Mutating a minibinder against a phosphodiesterase GAF domain

A cysteine, flanked in sequence by a histidine and a phenylalanine, lies on one of the helices that form this binding site. The target is the GAF domain of mouse cGMP-dependent 3',5'-cyclic phosphodiesterase, and the binder is a helical design of 66 residues. All structures and effects here are computed predictions, with no binding measurements behind them.

Target sequence: ATSLQLKVLQYLQQETQATHCCLLLVSEDNLQLSCKVIGDKVLGEEVSFPLTMGRLGQVVEDKQCIQLKDLTSDDVQQLQNMLGCELQAMLCVPVISRATDQVVALACAFNKLGGDFPTSSFTDEDEHVIQHCFHYTG

Starting binder: PEEEEAVAEFFEFVLTGDDEDSIEEPKDLLERAERLVRKVSNEEDRYGLGLMIKLIRDFIEEEEQQ

The binder meets the target through helices 1 and 3, the latter crossing that cysteine, C133. Each trial is compared with the current lead, initially the starting design. Mutated residues always belong to the binder, and the partners they touch belong to the target.

Trial 1 makes Y47R in helix 3, where the tyrosine rests against target H132. The mutation is predicted to be neutral and is not kept. Arginine lies against the same histidine, so this contact seems not to require an aromatic ring.

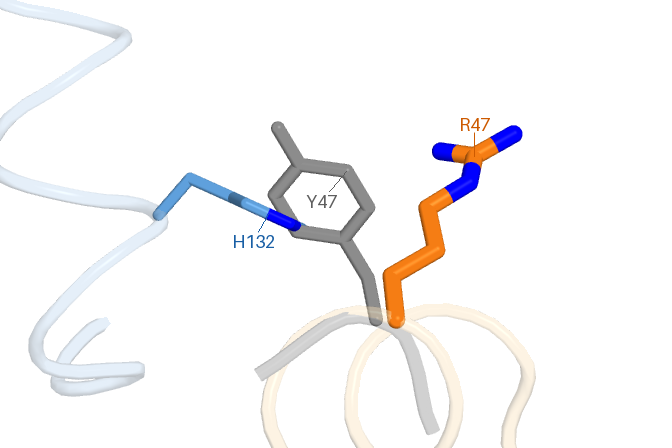
Y47R beside target H132, with the old side chain gray, the new one orange and target residues blue, as in all close-ups. The close-ups each come from a single predicted structure, whose polar contacts are dashed; some don't hold up in repeat predictions, and the text doesn't count them.

Trial 2 combines E44K+L55H in helix 3. E44 grazes target H132 and H135, while L55 covers V8 and Y11. The predicted effect is negative. The variant cannot be placed reliably, so its contacts are unknown, though a polar histidine plausibly suits that hydrophobic patch less well than leucine.

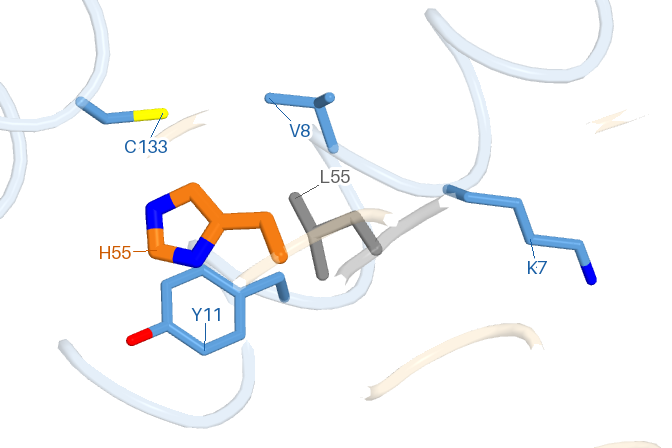
L55H with target K7, V8, Y11 and C133.

Trial 3, E44Q+E62W, changes the same lightly engaged E44 along with the glutamate that forms a salt bridge to target K7. The result is expected to be a weaker binder. No dependable binding mode emerges, but tryptophan cannot supply the charge that paired with the lysine, which may be part of the cost.

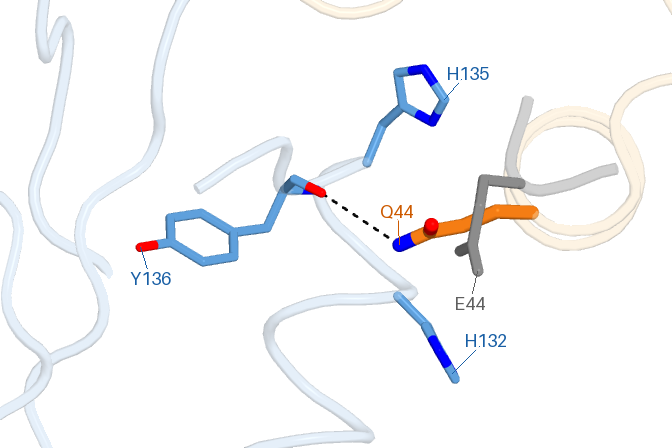
E44Q with target H132, H135 and Y136.

In trial 4, E4D shortens a helix 1 glutamate that only brushes target R98. Essentially no change is predicted, and the starting design remains the current lead. Aspartate is just as marginal against R98. Elsewhere, binder D18 gains a salt bridge to target K36 and binder L15 leaves V95, changes that may offset each other.

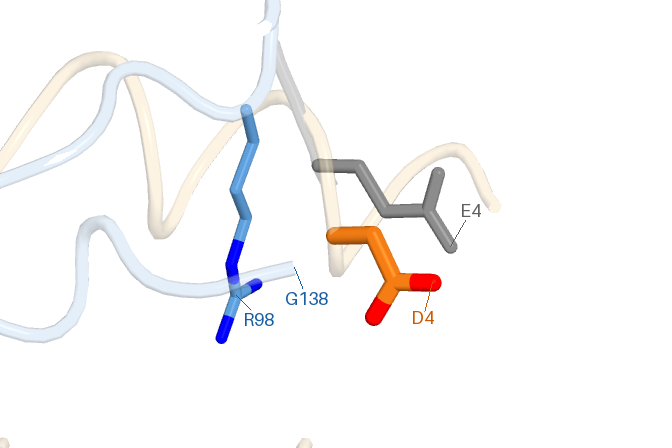
E4D with target R98 and G138.

Trial 5 introduces G17Y+E62Y, replacing a loop glycine at the fringe of target A1 and Q5, and the acidic partner of K7. The pair is predicted to destabilize the complex, and the binder's placement becomes uncertain. Losing the charge at 62 is again a candidate cause, although the loop may also need glycine's flexibility.

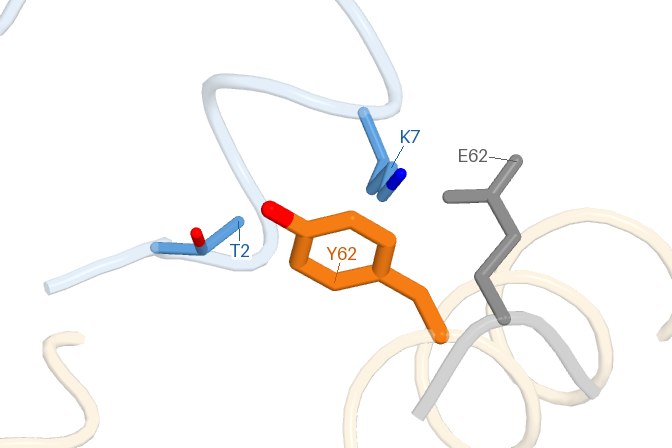
E62Y with target T2 and K7.

Trial 6 is L15A+D19P. In helix 1, L15 makes a backbone hydrogen bond to target Q5 and reaches into a hydrophobic patch of L23, V95, V104, A105 and F134; D19, in the following loop, has no steady partner. The predicted effect is positive, and both mutations enter the current lead. A15 retains Q5 and F134, while P19 lies against K36, V37 and V42 and makes a backbone hydrogen bond to S3. The binder shifts, bringing its A8 onto target Y136 and G138, while its F11 leaves H135 and its L51 leaves Y11. A smaller residue and a stiffer loop may allow a better seating, but their contributions cannot be separated.

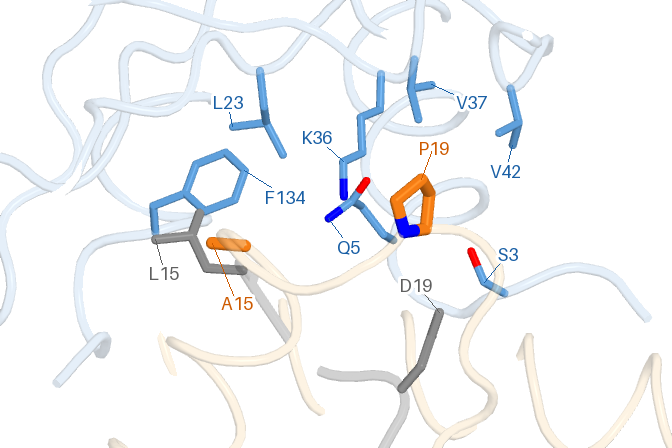
L15A+D19P with target S3, Q5, L23, K36, V37, V42 and F134.

Trial 7 puts E4M+A8Y+T16P into helix 1. In the current lead, E4 hydrogen-bonds to target Y136, A8 fits against Y136 and G138 with a backbone hydrogen bond to the latter, and T16 touches L25 and V104. The combination is predicted to be strongly deleterious. There is no trustworthy arrangement to inspect, but tyrosine could crowd the close approach at position 8, and proline could distort the end of the helix.

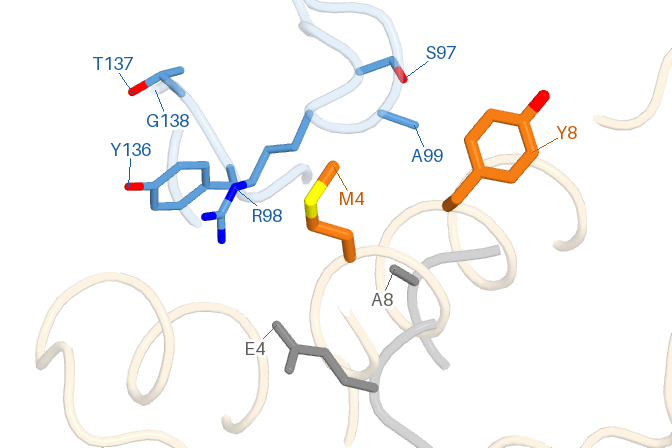
E4M+A8Y with target S97, R98, A99, Y136, T137 and G138.

Trial 8, V7A+P19E, alters a helix 1 valine touching target Y136 and the loop proline that meets S3, K36, V37 and V42. A weaker binder is expected. Its position is unresolved, so reduced hydrophobic contact and a looser loop are only possible explanations.

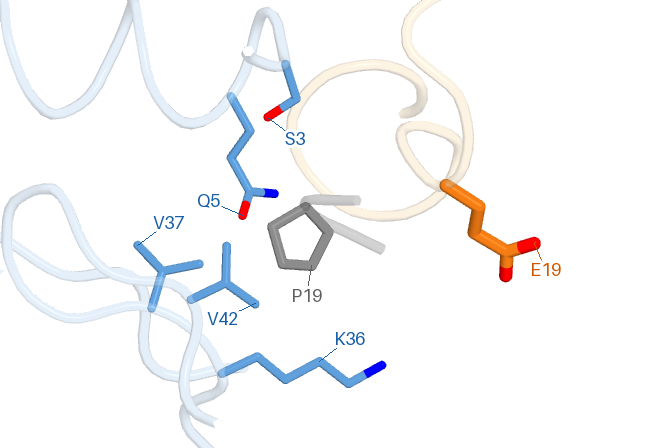
P19E laid onto the earlier design's pose, with target S3, Q5, K36, V37 and V42.

Trial 9 makes F59W in helix 3, where phenylalanine sits against target S3, L4 and K7. This is predicted to stabilize the complex and is carried forward. Tryptophan keeps the same partners, and its larger ring probably covers them more fully. Binder L51 also regains target Y11, while binder A8 moves from Y136 and G138 to R98.

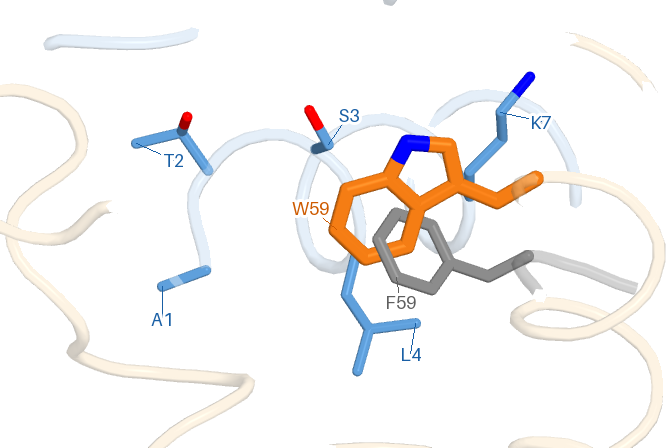
F59W with target A1, T2, S3, L4 and K7.

In trial 10, S22P+W59D replaces a loop serine with no lasting target contact and the tryptophan on S3, L4 and K7. The predicted effect is strongly negative, with no well-defined complex. A small charged residue would give up most of the surface the ring covered, although the proline may do damage of its own.

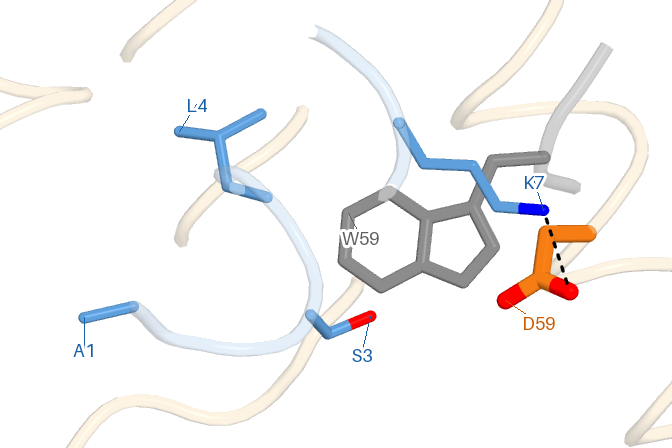
W59D with target A1, S3, L4 and K7.

Trial 11 is P19F+L29F. P19 now rests on target V37 and V42, and L29 in helix 2 just reaches L4. The variant is expected to be a much weaker binder. Neither phenylalanine finds a steady partner. Binder L49 picks up target Y136, but binder D45 loses its salt bridge to R98 and binder M52 leaves V8, suggesting that the added bulk disturbs how helix 3 sits.

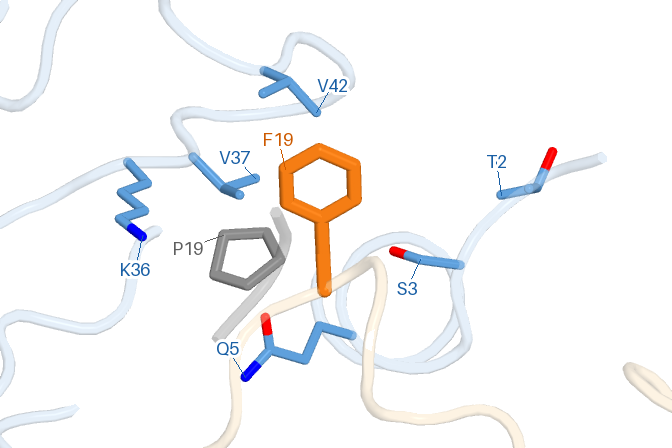
P19F with target T2, S3, Q5, K36, V37 and V42.

Trial 12 brings together E12D+A15Q+D18L. E12 in helix 1 touches and hydrogen-bonds to target S97, A15 contacts Q5 and F134, and loop residue D18 pairs with K36. The set is predicted to destabilize the complex markedly. D12 keeps the hydrogen bond, and Q15 reaches V95 and bonds to the F134 backbone, but L18 makes no stable contact. Binder A8, T16 and P19 lose target R98, V104 and V37, respectively. The missing salt bridge and extra bulk at 15 could both contribute.

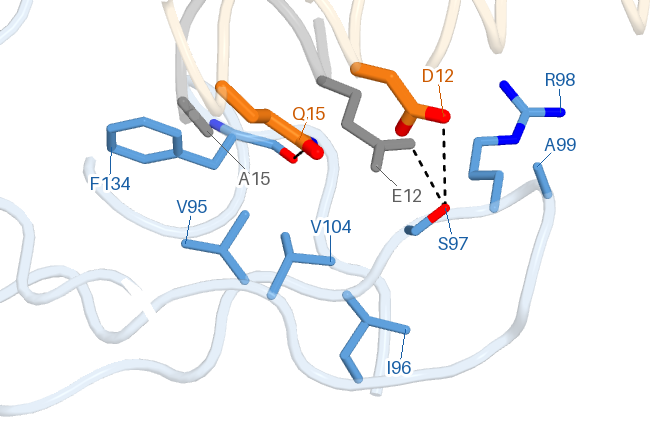
E12D+A15Q with target V95, I96, S97, R98, A99, V104 and F134.

Trial 13, F11M+L29K, exchanges the helix 1 ring lying against target F134 and H135 and the leucine that skims L4. The predicted effect is large and negative, and the docking is too uncertain to interpret. Methionine may be a poor substitute for the flat ring, or lysine may unsettle the binder's own helical packing.

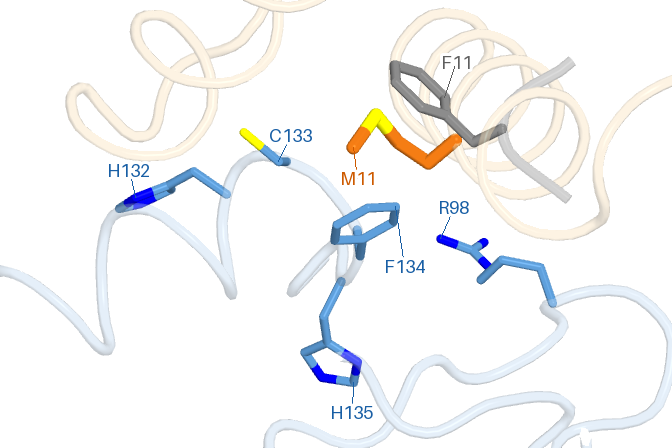
F11M with target R98, H132, C133, F134 and H135.

Trial 14 makes E20F+L55H. Loop residue E20 forms a salt bridge with target K36, and L55 spans V8 and Y11. Together the mutations are predicted to be highly deleterious. F20 finds V42, but neither it nor binder D18 pairs with K36. H55 keeps only Y11, while binder L51 and I56 lose target Y11 and L4. Both charge pairing and hydrophobic coverage appear to suffer.

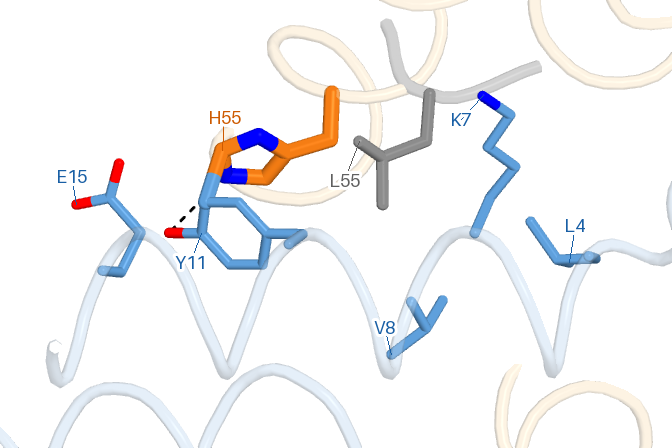
L55H with target L4, K7, V8, Y11 and E15.

In trial 15, F11W+A15E changes the phenylalanine on target F134 and H135 and the alanine on Q5 and F134. A far weaker binder is expected. W11 moves to C133 and Y136, and E15 scarcely reaches L25 and V104. Hydrogen bonds from binder E12 to target S97 and from binder V14 to Q5 disappear. A larger ring and a charge beside the hydrophobic patch probably displace helix 1.

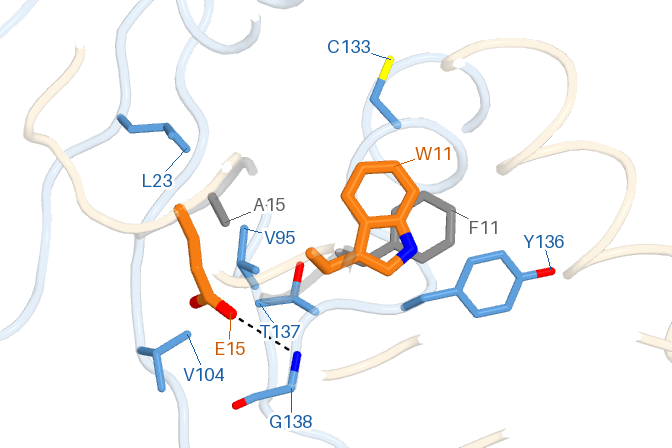
F11W+A15E with target L23, V95, V104, C133, Y136, T137 and G138.

Trial 16 is A8I+E12D, at helix 1 residues touching target R98 and S97, respectively. The predicted effect is negative. I8 stays on R98, but D12 almost loses S97. Binder E4 gains a salt bridge to R98 and binder F13 and L29 meet target L4, whereas binder A15 and L51 leave F134 and Y11. The branched isoleucine and shorter acid may tilt the binder unfavorably.

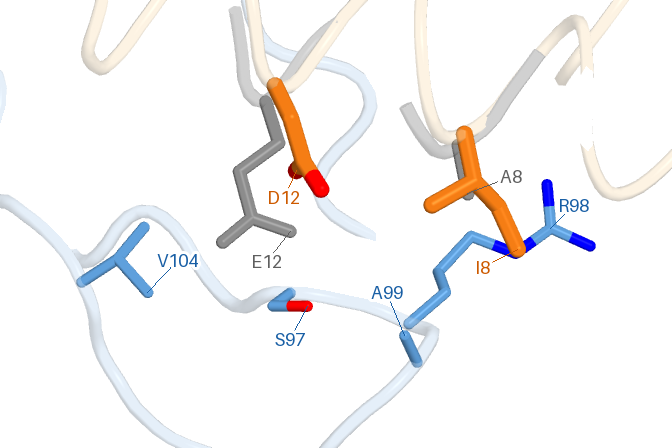
A8I+E12D with target S97, R98, A99 and V104.

Trial 17 combines F13Y+G48S+E62D. F13 in helix 1 has no consistent partner, G48 in helix 3 lies at the edge of target H132, and E62 pairs with K7. The set is predicted to be beneficial and joins the current lead. S48 hydrogen-bonds to the backbone of H132 and Y136 and touches H135, D62 preserves the salt bridge, and Y13 remains unengaged. Binder A8 returns from target R98 to Y136 and G138, and binder A15 loses its bond to Q5. The serine offers the most visible explanation, but it is not tested alone.

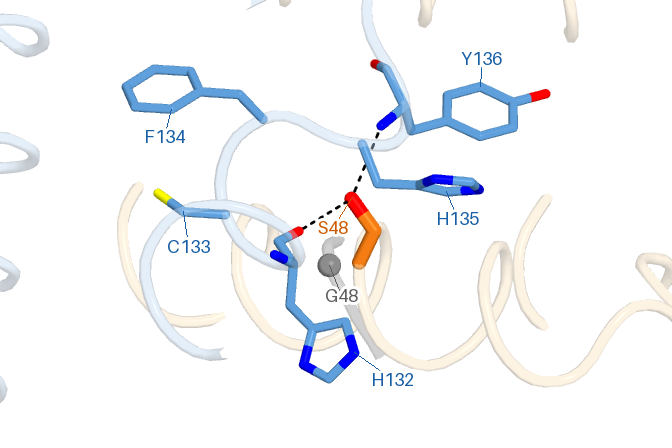
G48S with target H132, C133, F134, H135 and Y136.

Trial 18, V7S+M52Q, replaces the valine against target Y136 and the helix 3 methionine against C133. The pair is predicted to stabilize the complex, and both are kept. S7 still touches Y136 and now hydrogen-bonds to its backbone, while Q52 bonds to the backbone of C133. The binder shifts: its E4 pairs with target R98, its F11 trades Y136 for V95 and V104, and its A8 gives up Y136 and the bond to G138. Satisfying exposed target backbone may help, as may the reseated phenylalanine.

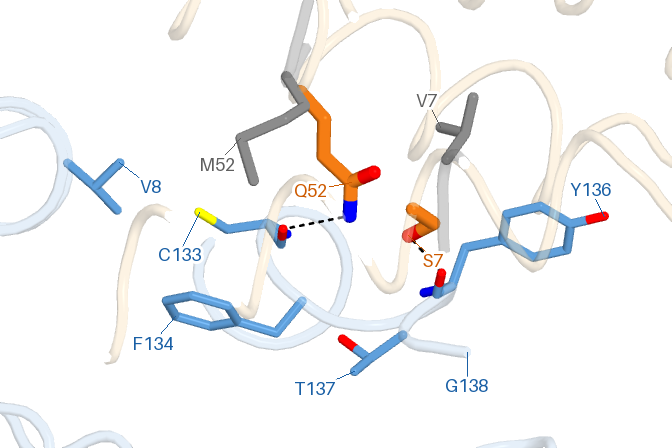
V7S+M52Q with target V8, C133, F134, Y136, T137 and G138.

Trial 19 makes E4D+I56L. E4 now lies along target R98 and Y136 and forms a salt bridge with the arginine, while I56 in helix 3 has only glancing contact with L4. The predicted effect is positive, and both mutations are retained. D4 keeps the salt bridge and L56 stays marginal; binder A8 and F11 regain target Y136, and binder P19 meets A1. E4D alone is predicted to be neutral in the starting design, so the gain could reflect the altered seating, the leucine or both. The contacts do not settle it.

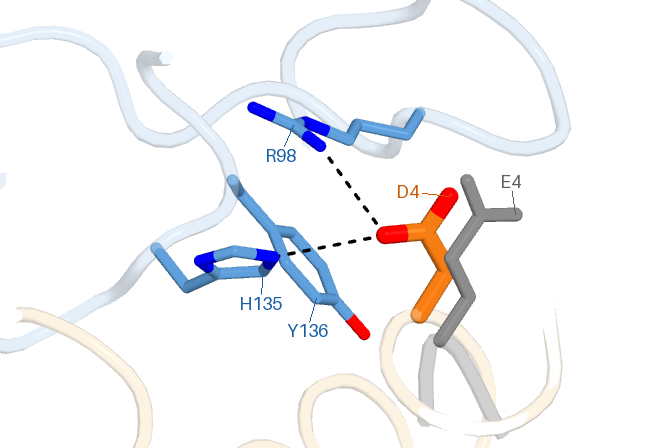
E4D with target R98, H135 and Y136.

The best design overall carries E4D+V7S+F13Y+L15A+D19P+G48S+M52Q+I56L+F59W+E62D. Its interface is modelled with confidence, and it is expected to be a much stronger binder than the starting design.

Final binder: PEEDEASAEFFEYVATGDPEDSIEEPKDLLERAERLVRKVSNEEDRYSLGLQIKLLRDWIEDEEQQ

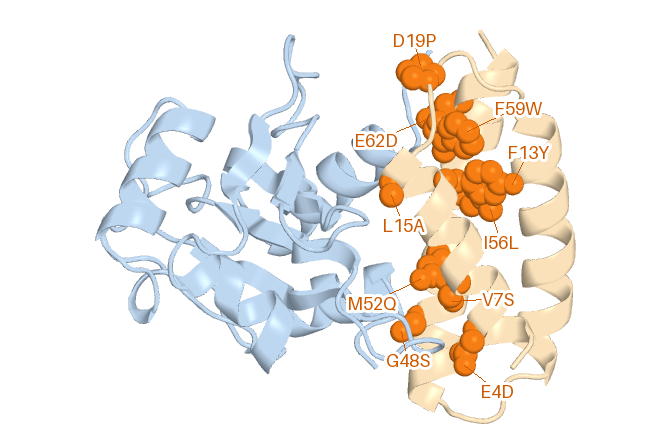
The final complex, with the target pale blue, the binder pale orange and side chains that differ from the start as orange spheres.

The predictions favor a binder with a hydrophobic center. Binder F11 occupies the target patch of L23, V95, V104, A105 and F134, binder F10 and V14 cover target L4, and binder L51 and L55 between them cover V8, Y11 and C133. Tryptophan at binder position 59, against the target's N-terminal residues, is the only predicted gain isolated by a single mutation. Around this center, the favored design has acids at 4 and 45 for target R98 and at 62 for K7, neutral polar side chains at 7, 48 and 52 along the target stretch from H132 to Y136, alanines at 8 and 15, and proline at 19.

The predictions disfavor variants with bulkier residues at binder position 8, glutamine or glutamate at 15, replacements for F11 or P19, histidine at 55, aspartate at 59 or an aromatic ring at 62. Each of these appears alongside other mutations, so they are choices to treat with caution, with their individual costs still unknown.